Interviewer: The target is an exonuclease, DNA polymerase III, epsilon subunit family domain protein from Actinomycetes, possibly a single domain of it.
Target sequence: MSPQSPPNAQLSFDELDTPLRDTTFVVVDLETTGSAPGEDAITEIGAVKIRGGEVIGELSTLVDPGRSMPPYIVELTGITSAMLIGAPRIERVLPSFLEFARGAVLVAHNAPFDIGFLKAATARCELPWPPFQVLCTVKLARRVLGRDEAPR
Starting binder, the first reference: SFGFALLASSDFKRKYRGLSPEQRRRILRQAVKAAKSDDPDRQLFGMIVIAEIAIRDIELVREVLEELRQ

Structure prediction before any mutation:
């Protein structure tokens, strides 16, 4: 087993080697059938690629999770089992997502959650997990708000 | 800013869904302003707010970015 991606398991802004204008970010958001990456499945992937303040790509798809939708998940997400009829399976979607995100810094609102599901899915699909740099939007927001430039 | 506070919230998805189109445009304009600031952390944060909104409402983002591209 390869080691964890050593160069930035938790990316800091000061650790970007490339100027911000030249860095490509892929912001990803998942919907799932539950909260456990090892047991639950992805049912929607949304992603936007951005560089230099410009949106340069978009990927959005429902994913057939291979199981019925729990009622509380339908309530939270609005994704019903009927909507998932004909949706592609994760095995077809995941390679497209990985190619879409190739070379970008992955950004997620709660990165351990979203990245955990993506890693679990890549493992189940027998695909290697690329050595993505990862940025958590919640940690960024808290760092910026906590760093408040106003005097104490 | 309002955009920064929204992203720090554990309820971001739910709170965003409850915003009016005008409130969404206001957040987005604030994000563009942040993206143009001299502070690299604010620049990055502004870009990410733009992308987070674009996941949910790409047409709104395209409209606002075009509007502000003077």
């Amino acid at each position: 087993m390869s080691p964890q991606s050593p160069p930035n398991a938790q990316l800091s802004f000061d650790e970007l080697d490339t100027p911000l204008r030249d860095t490509t970010f892929v912001v990803v958001d998942l919907e799932t059938t539950g909260s456990a990456p090892g047991e639950d499945a992805i049912t929607e992937i949304g992603a936007v690629k951005i560089r230099g303040g410009e949106v340069i790509g978009e990927l959005s798809t429902l994913v057939d999770p291979g199981r019925s939708m729990p009622p509380y998940i339908v309530e939270l997400t609005g994704i019903t089992s009927a909507m998932l009829i004909g949706a592609p399976r994760i095995e077809r979607v995941l390679p497209s997502f990985l190619e879409f995100a190739r070379g970008a810094v992955l950004v997620a609102h709660n990165a351990p959650f979203d990245i955990g599901f993506l890693k679990a899915a890549t493992a189940r699909c027998e695909l290697p997990w690329p050595p993505f740099q990862v940025l958590c939007t919640v940690k960024l927001a808290r760092r910026v708000l906590g760093r408040d430039e106003a005097p104490r | 800013s309002f955009g920064f506070a929204l992203l720090a919230s554990s309820d971001f998805k739910r709170k965003y869904r409850g915003l009016s189109p005008e409130q969404r445009r206001r957040i987005l304009r604030q994000a563009v302003k942040a993206a143009k600031s001299d502070d690299p952390d604010r620049q990055l944060f502004g870009m990410i707010v733009i992308a987070e909104i674009a996941i949910r409402d790409i047409e709104l983002v395209r409209e606002v970015l075009e509007e502000l591209r003077q």
All structures and outcomes here are computed, and no experiment has yet checked any of them. Choose one label for p.Ala8Tyr + p.Arg42Lys: beneficial, detrimental or neutral.

Designer: Detrimental, by prediction, so the reference stays as it is. Ala8, in helix 1, lies lightly against the target's Val138, Ala141, Arg142 and Leu145; Tyr8 rests more firmly on Ala141 and Leu145. Arg42, in helix 4, loses its light touch on Val144 and Glu149 as lysine. The larger aromatic ring may simply not pay for its bulk, but the two changes are not separated.

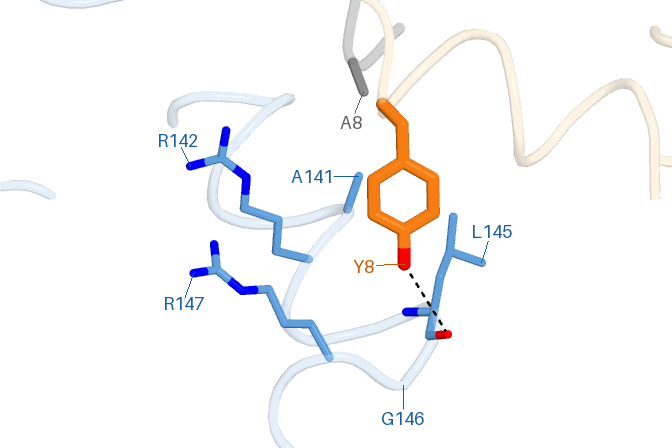
Binder change p.Ala8Tyr, with the old side chain in gray, the new one in orange and target residues Ala141, Arg142, Leu145, Gly146 and Arg147 in blue. Only one of the repeated predictions is pictured each time, with dashes for its possible hydrogen bonds; the description keeps to bonds found in a majority of the models.

Interviewer: Rate p.Asp41Asn, in helix 4, as positive, negative or null for affinity.

Designer: Negative, most likely, in the model's view; the reference is kept. Asp41 packs on the target's Phe13 and forms a salt bridge with its Arg147. Asn41 keeps the Phe13 contact, but being uncharged it cannot keep the salt bridge. The binder's Asp39 loses its own salt bridge with Arg147 too. Lost charge attraction may contribute, though how much is unclear.

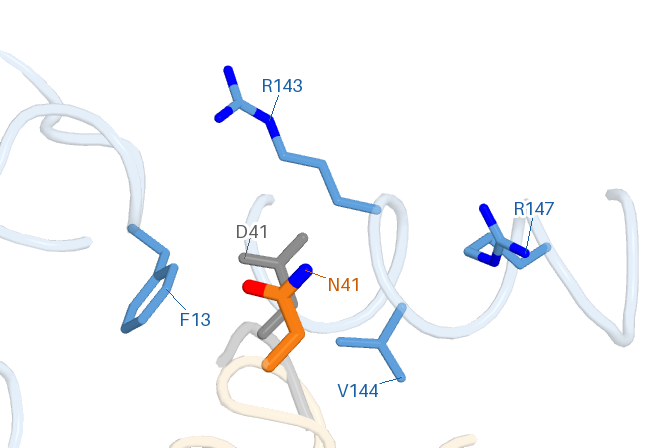
Binder change p.Asp41Asn beside target residues Phe13, Arg143, Val144 and Arg147.

Interviewer: Does p.Ile55Leu, also in helix 4, give better predicted affinity than the reference has?

Designer: No, about equal affinity is predicted, and the reference stands. Ile55 sits against the target's Val27, Val28, Asp29, Gly46, Ala47 and Val48. Leu55 gives up Val28 and Asp29 but holds the rest. The likely reason for the small effect is that both side chains are greasy and equal in size.

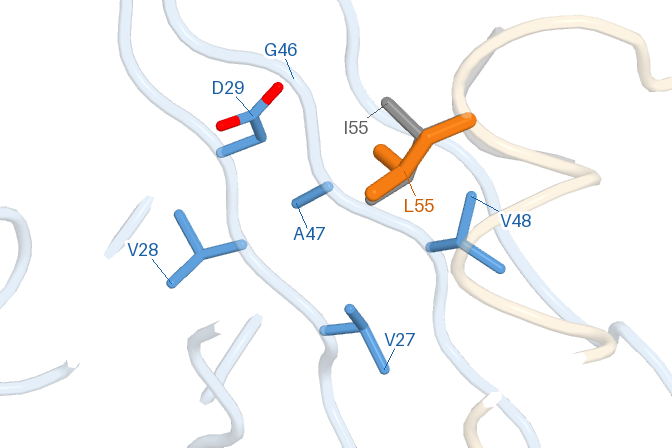
Binder change p.Ile55Leu against target residues Val27, Val28, Asp29, Gly46, Ala47 and Val48.

Interviewer: Back to position 41. Would the p.Asp41Gln candidate bind less well than the reference?

Designer: No, about as well, according to the prediction; the reference is unchanged. Gln41 still packs on the target's Phe13, while the salt bridges from positions 41 and 39 to Arg147 both disappear, just as with asparagine. Ala8 gains contact with Ala141, and Ile58 loses Glu58. The contacts don't clearly explain why glutamine is tolerated better than asparagine, so the lost charge cannot be the whole story.

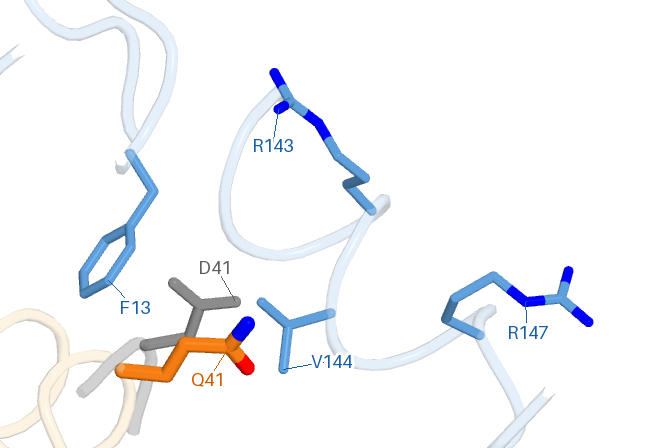
Binder change p.Asp41Gln beside target residues Phe13, Arg143, Val144 and Arg147.

Interviewer: Choose a label for p.Gln30Glu + p.Glu59Lys: beneficial, detrimental or neutral.

Designer: Neutral, as modelled, and neither change is adopted. Position 30, in helix 3, and position 59, in helix 5, have no lasting contact with the target before or after. The binder's Ile58 loses its contact with the target's Glu58. Swapping charges this far from the interface probably matters little.

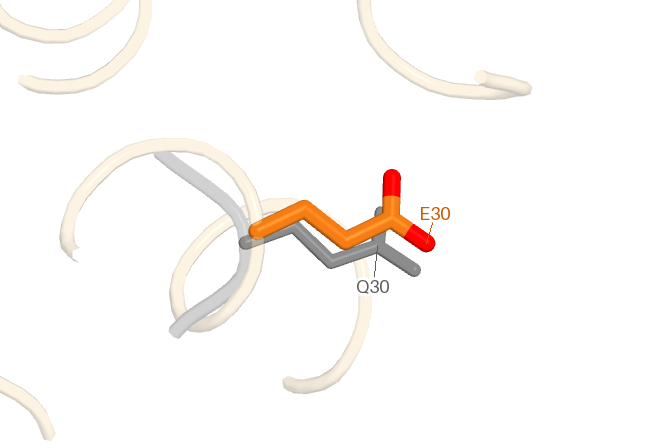
Binder change p.Gln30Glu, with no target residue close enough to be drawn.

Interviewer: How does p.Phe12Trp, in helix 2, rate for affinity: positive, negative or null?

Designer: Positive, most likely, on the computed ranking, so Trp12 enters the reference. Phe12 packs on the target's His109, and Trp12 does the same. The contact partner is unchanged; a plausible reason for the gain is the broader aromatic surface that tryptophan offers the histidine ring.

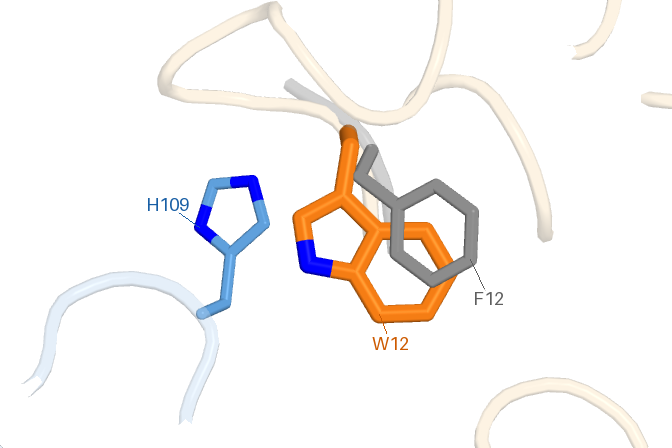
Binder change p.Phe12Trp beside target residue His109.

Interviewer: With Trp12 in place, does p.Ala8Ile give better affinity than the reference has?

Designer: No, the expected affinity is about equal, and Ala8 remains. In this reference, Ala8 makes a backbone hydrogen bond to the target's Arg142. Ile8 instead packs on Ala141, Arg142 and Leu145. Elsewhere, Asp41 gains a salt bridge with Arg143, while Met47 loses Leu20 and Ile50. Added greasy contact here may be offset by those losses.

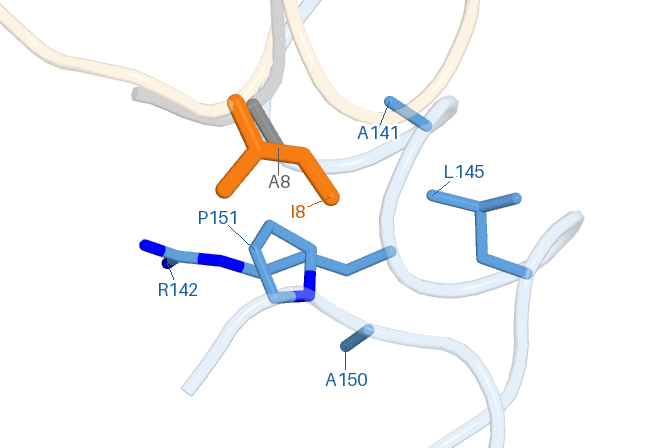
Binder change p.Ala8Ile beside target residues Ala141, Arg142, Leu145, Ala150 and Pro151.

Interviewer: Would p.Pro40Glu + p.Glu52His, both in helix 4, bind less well than the reference?

Designer: No, it is predicted to bind far better, and both changes join the reference. Glu52 packs only on the target's Val27. His52 keeps that and adds Ala108, His109 and Thr137, with a hydrogen bond to Thr137. Position 40 lightly touches Leu20 either way, and Arg56 gains a salt bridge with Glu31. Histidine's ring, able both to pack and to hydrogen-bond, probably suits this mixed patch, but the pair was not split.

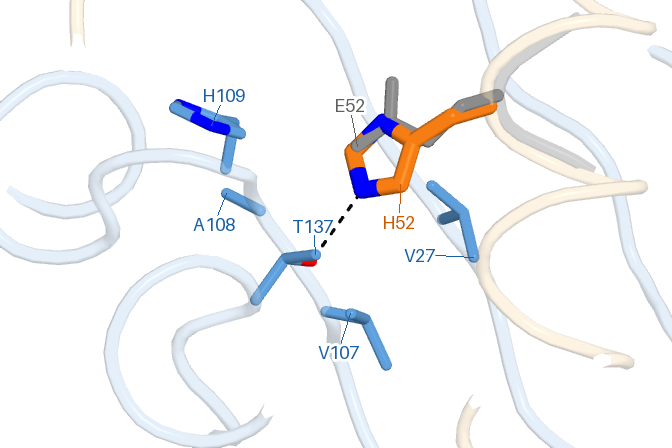
Binder change p.Glu52His among target residues Val27, Val107, Ala108, His109 and Thr137.

Interviewer: On that new reference, label p.Leu7Asn + p.Glu40Val: beneficial, detrimental or neutral.

Designer: Detrimental, the model suggests, so Leu7 and Glu40 stay. Leu7, in helix 1, makes a backbone hydrogen bond to the target's His109 and packs on Thr137; Asn7 keeps neither. Val40 packs on Leu20, but Gln43 loses that same residue, Met47 loses Gly52 and Ala51 loses Val48. Replacing a greasy side chain with a polar one at position 7 is a likely cause, though not an isolated one.

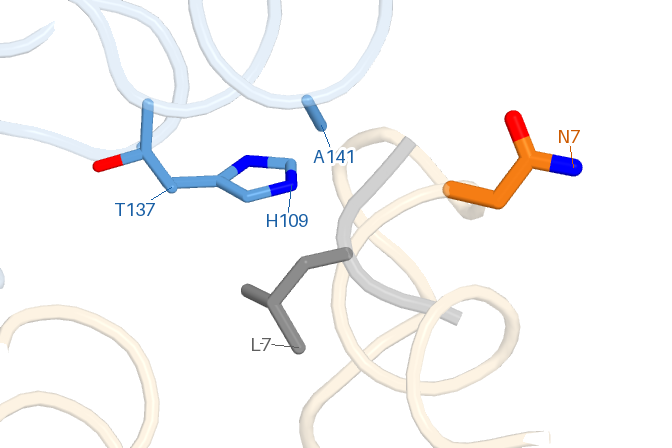
Binder change p.Leu7Asn beside target residues His109, Thr137 and Ala141.

Interviewer: Rate p.Leu7Phe + p.Arg56Glu for affinity: positive, negative or null.

Designer: Positive, most likely, if the prediction holds; the reference takes on both. Phe7 keeps the backbone hydrogen bond to the target's His109 but drops Thr137. In helix 4, Arg56 has salt bridges with Asp29, Glu31 and Glu44, whereas Glu56 puts like charge near Asp29. Ile48 gains Val27, and Phe4 loses Val144. The contacts don't explain this gain, and neither change can be credited alone.

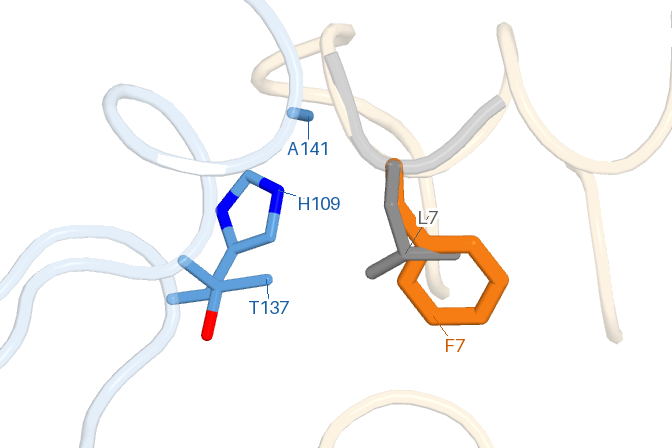
Binder change p.Leu7Phe beside target residues His109, Thr137 and Ala141.

Interviewer: Does p.Asp41Gly + p.Leu44Trp give better affinity than this updated reference?

Designer: No, far poorer affinity is predicted, and the reference holds. Leu44, in helix 4, nestles among the target's Phe13, Leu20, Phe25, Leu135 and Leu140. Trp44 keeps Phe13 and Leu20 and adds Leu16, but loses the others. Position 41 has only light contacts either way. Ile48 loses Phe25 and Val27, and Arg62 its salt bridge with Glu58. Tryptophan is probably too large for this pocket, though Gly41 may share the blame.

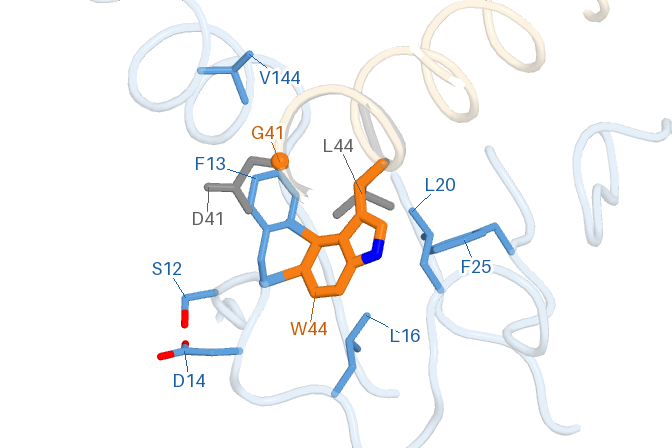
Binder changes p.Leu44Trp and p.Asp41Gly among target residues Ser12, Phe13, Asp14, Leu16, Leu20, Phe25 and Val144.

Interviewer: Would p.Glu40Met + p.Phe45Met bind less well than the reference?

Designer: No, about as well, in the model's estimate; neither change is kept. Met40 packs on the target's Leu20, which Glu40 only grazes. Phe45 covers Leu140, Ala141 and Val144, and Met45 loses the last of these. Phe4 picks up Val144, and Arg69 gains a salt bridge with the target's Glu54. Methionine is still greasy, which may be why the swap is tolerated.

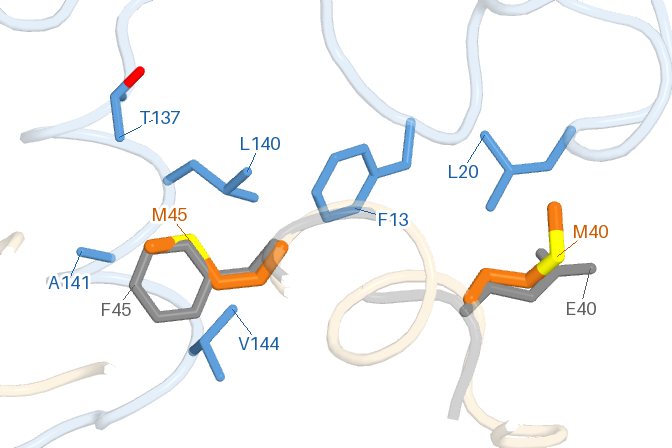
Binder changes p.Phe45Met and p.Glu40Met among target residues Phe13, Leu20, Thr137, Leu140, Ala141 and Val144.

Interviewer: What label suits p.Glu40Leu + p.Met47Asn: beneficial, detrimental or neutral?

Designer: Neutral, on prediction, with the reference unaltered. Leu40 packs on the target's Phe13. Met47 packs on Leu20, Gly52 and Gly53; Asn47 swaps that for a side-chain hydrogen bond to the backbone of Gly53. Phe4 gains Val144, and Arg69 a salt bridge with Glu54. The new hydrogen bond may offset the lost packing.

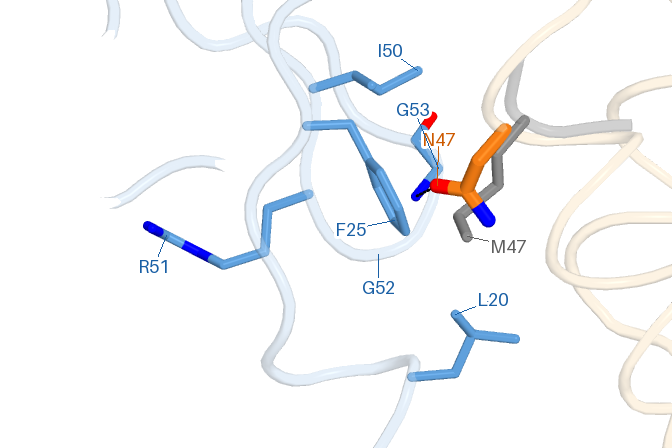
Binder change p.Met47Asn among target residues Leu20, Phe25, Ile50, Arg51, Gly52 and Gly53.

Interviewer: Rate p.Gln43Arg + p.Ile55Glu as positive, negative or null.

Designer: Negative, most likely, and by a large predicted margin; the reference is untouched. Arg43 only grazes the target's Leu20, where Gln43 packs. Glu55 loses Val27 and Val28 and brings a negative charge close to Asp29. Ile48 also loses Val27, and Ala51 loses Val48. Charge in a greasy site, near a like charge, is the probable problem, although Arg43 may add to it.

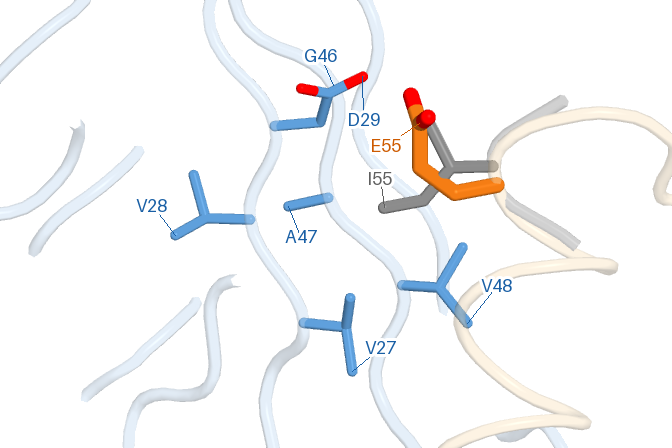
Binder change p.Ile55Glu against target residues Val27, Val28, Asp29, Gly46, Ala47 and Val48.

Interviewer: Does p.Ser10Gln + p.Leu44Ile improve affinity over the reference?

Designer: No, affinity is computed to be about equal, so neither is carried forward. Position 10, in a loop, lightly touches the target's His109 before and after. Ile44 gives up Phe13 and Leu135, adds Leu16, and keeps Leu20, Phe25 and Leu140. Isoleucine matches leucine in size and greasiness, which probably explains the small effect.

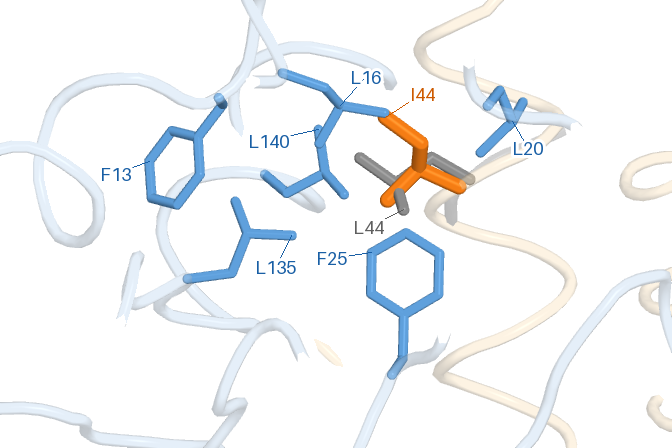
Binder change p.Leu44Ile among target residues Phe13, Leu16, Leu20, Phe25, Leu135 and Leu140.

Interviewer: Would p.Phe4Met + p.Ile55Gln bind less well than the reference?

Designer: Yes, less well, the prediction says, and the reference remains. Phe4, in helix 1, packs on the target's Leu145, which Met4 hardly reaches. Gln55 keeps Val27 and Val48 and hydrogen-bonds through its side chain to the backbone of Val27 and Gly46, but loses its other neighbors. New salt bridges, Asp41 to Arg143 and Arg69 to Glu54, don't rescue it. A polar group in a greasy site may be costly; Met4 could also contribute.

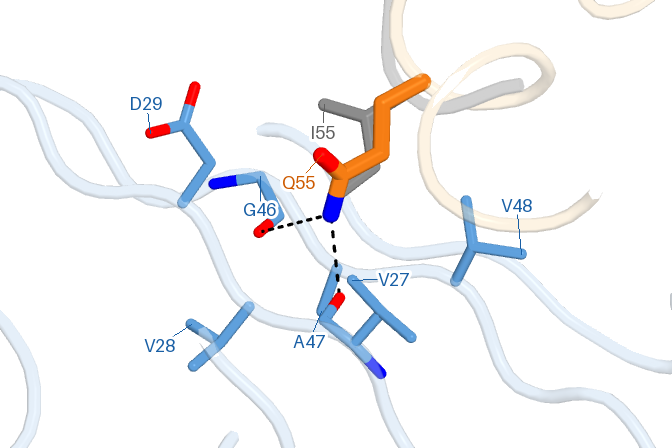
Binder change p.Ile55Gln against target residues Val27, Val28, Asp29, Gly46, Ala47 and Val48.

Interviewer: Label p.Phe4Trp + p.Ala51Ser: beneficial, detrimental or neutral.

Designer: Detrimental, and strongly so by prediction; both are left out. Trp4 still packs on the target's Leu145. Ser51, in helix 4, keeps Val27 and Ile50 but loses Val48. Nearby, Met47 loses Gly52, Ile48 loses Val27, and the binder's Ile50 loses the target's Ile50. A polar hydroxyl facing greasy residues may be to blame, but the changes come together.

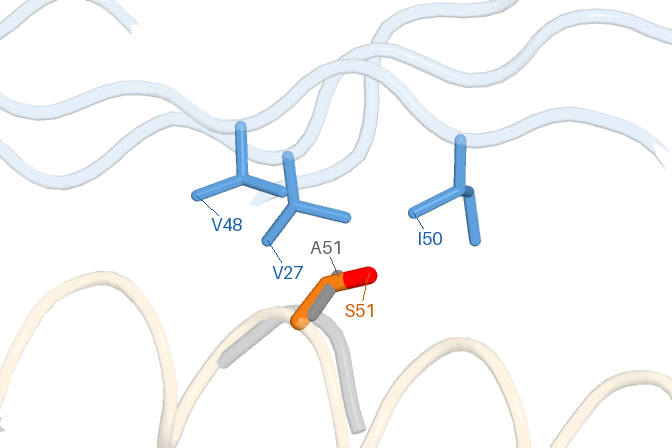
Binder change p.Ala51Ser beside target residues Val27, Val48 and Ile50.

Interviewer: Which design stands as the overall best, and what does it carry?

Designer: The reference with p.Leu7Phe + p.Phe12Trp + p.Pro40Glu + p.Glu52His + p.Arg56Glu, predicted to bind far better than the start.
Final binder: SFGFALFASSDWKRKYRGLSPEQRRRILRQAVKAAKSDDEDRQLFGMIVIAHIAIEDIELVREVLEELRQ

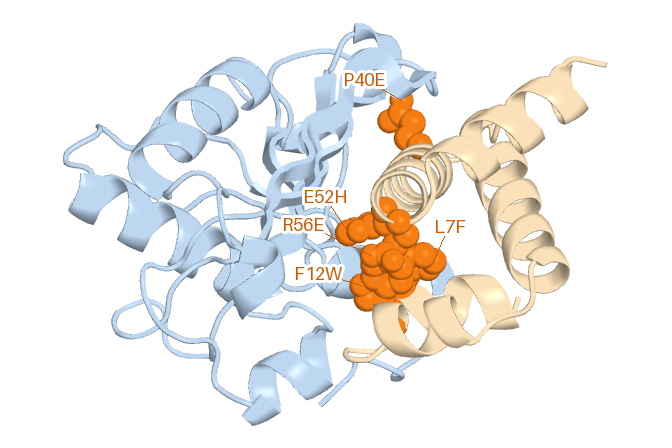
The whole final complex, with the target in pale blue, the binder in pale orange and the side chains that differ from the start as orange spheres.

Interviewer: So what does this target want from a binder?

Designer: The predictions favor a greasy helix 4. Position 55 wants isoleucine or leucine against the target's Val27 and Val48; glutamine and glutamate there both came in losing pairs. Position 44 wants a mid-sized greasy side chain, leucine or isoleucine, and probably not tryptophan. Small, nonpolar Ala51 looks worth keeping, with some doubt because serine was tried only alongside Trp4. Position 45 accepts phenylalanine or methionine, and position 47 methionine or asparagine.

Around the target's His109, tryptophan at position 12 is favored on its own evidence. Histidine at 52 and a greasy residue at 7 look favorable, but each was tried only in a pair. Phe4 is best left alone for now, since both replacements came in losing pairs.

Charge gives no simple rule: Asp41 tolerates glutamine but not asparagine, and Glu56 arrived in a winning pair despite sitting near Asp29. The clearest thing to avoid is putting polar or charged groups into the greasy strand surface under position 55.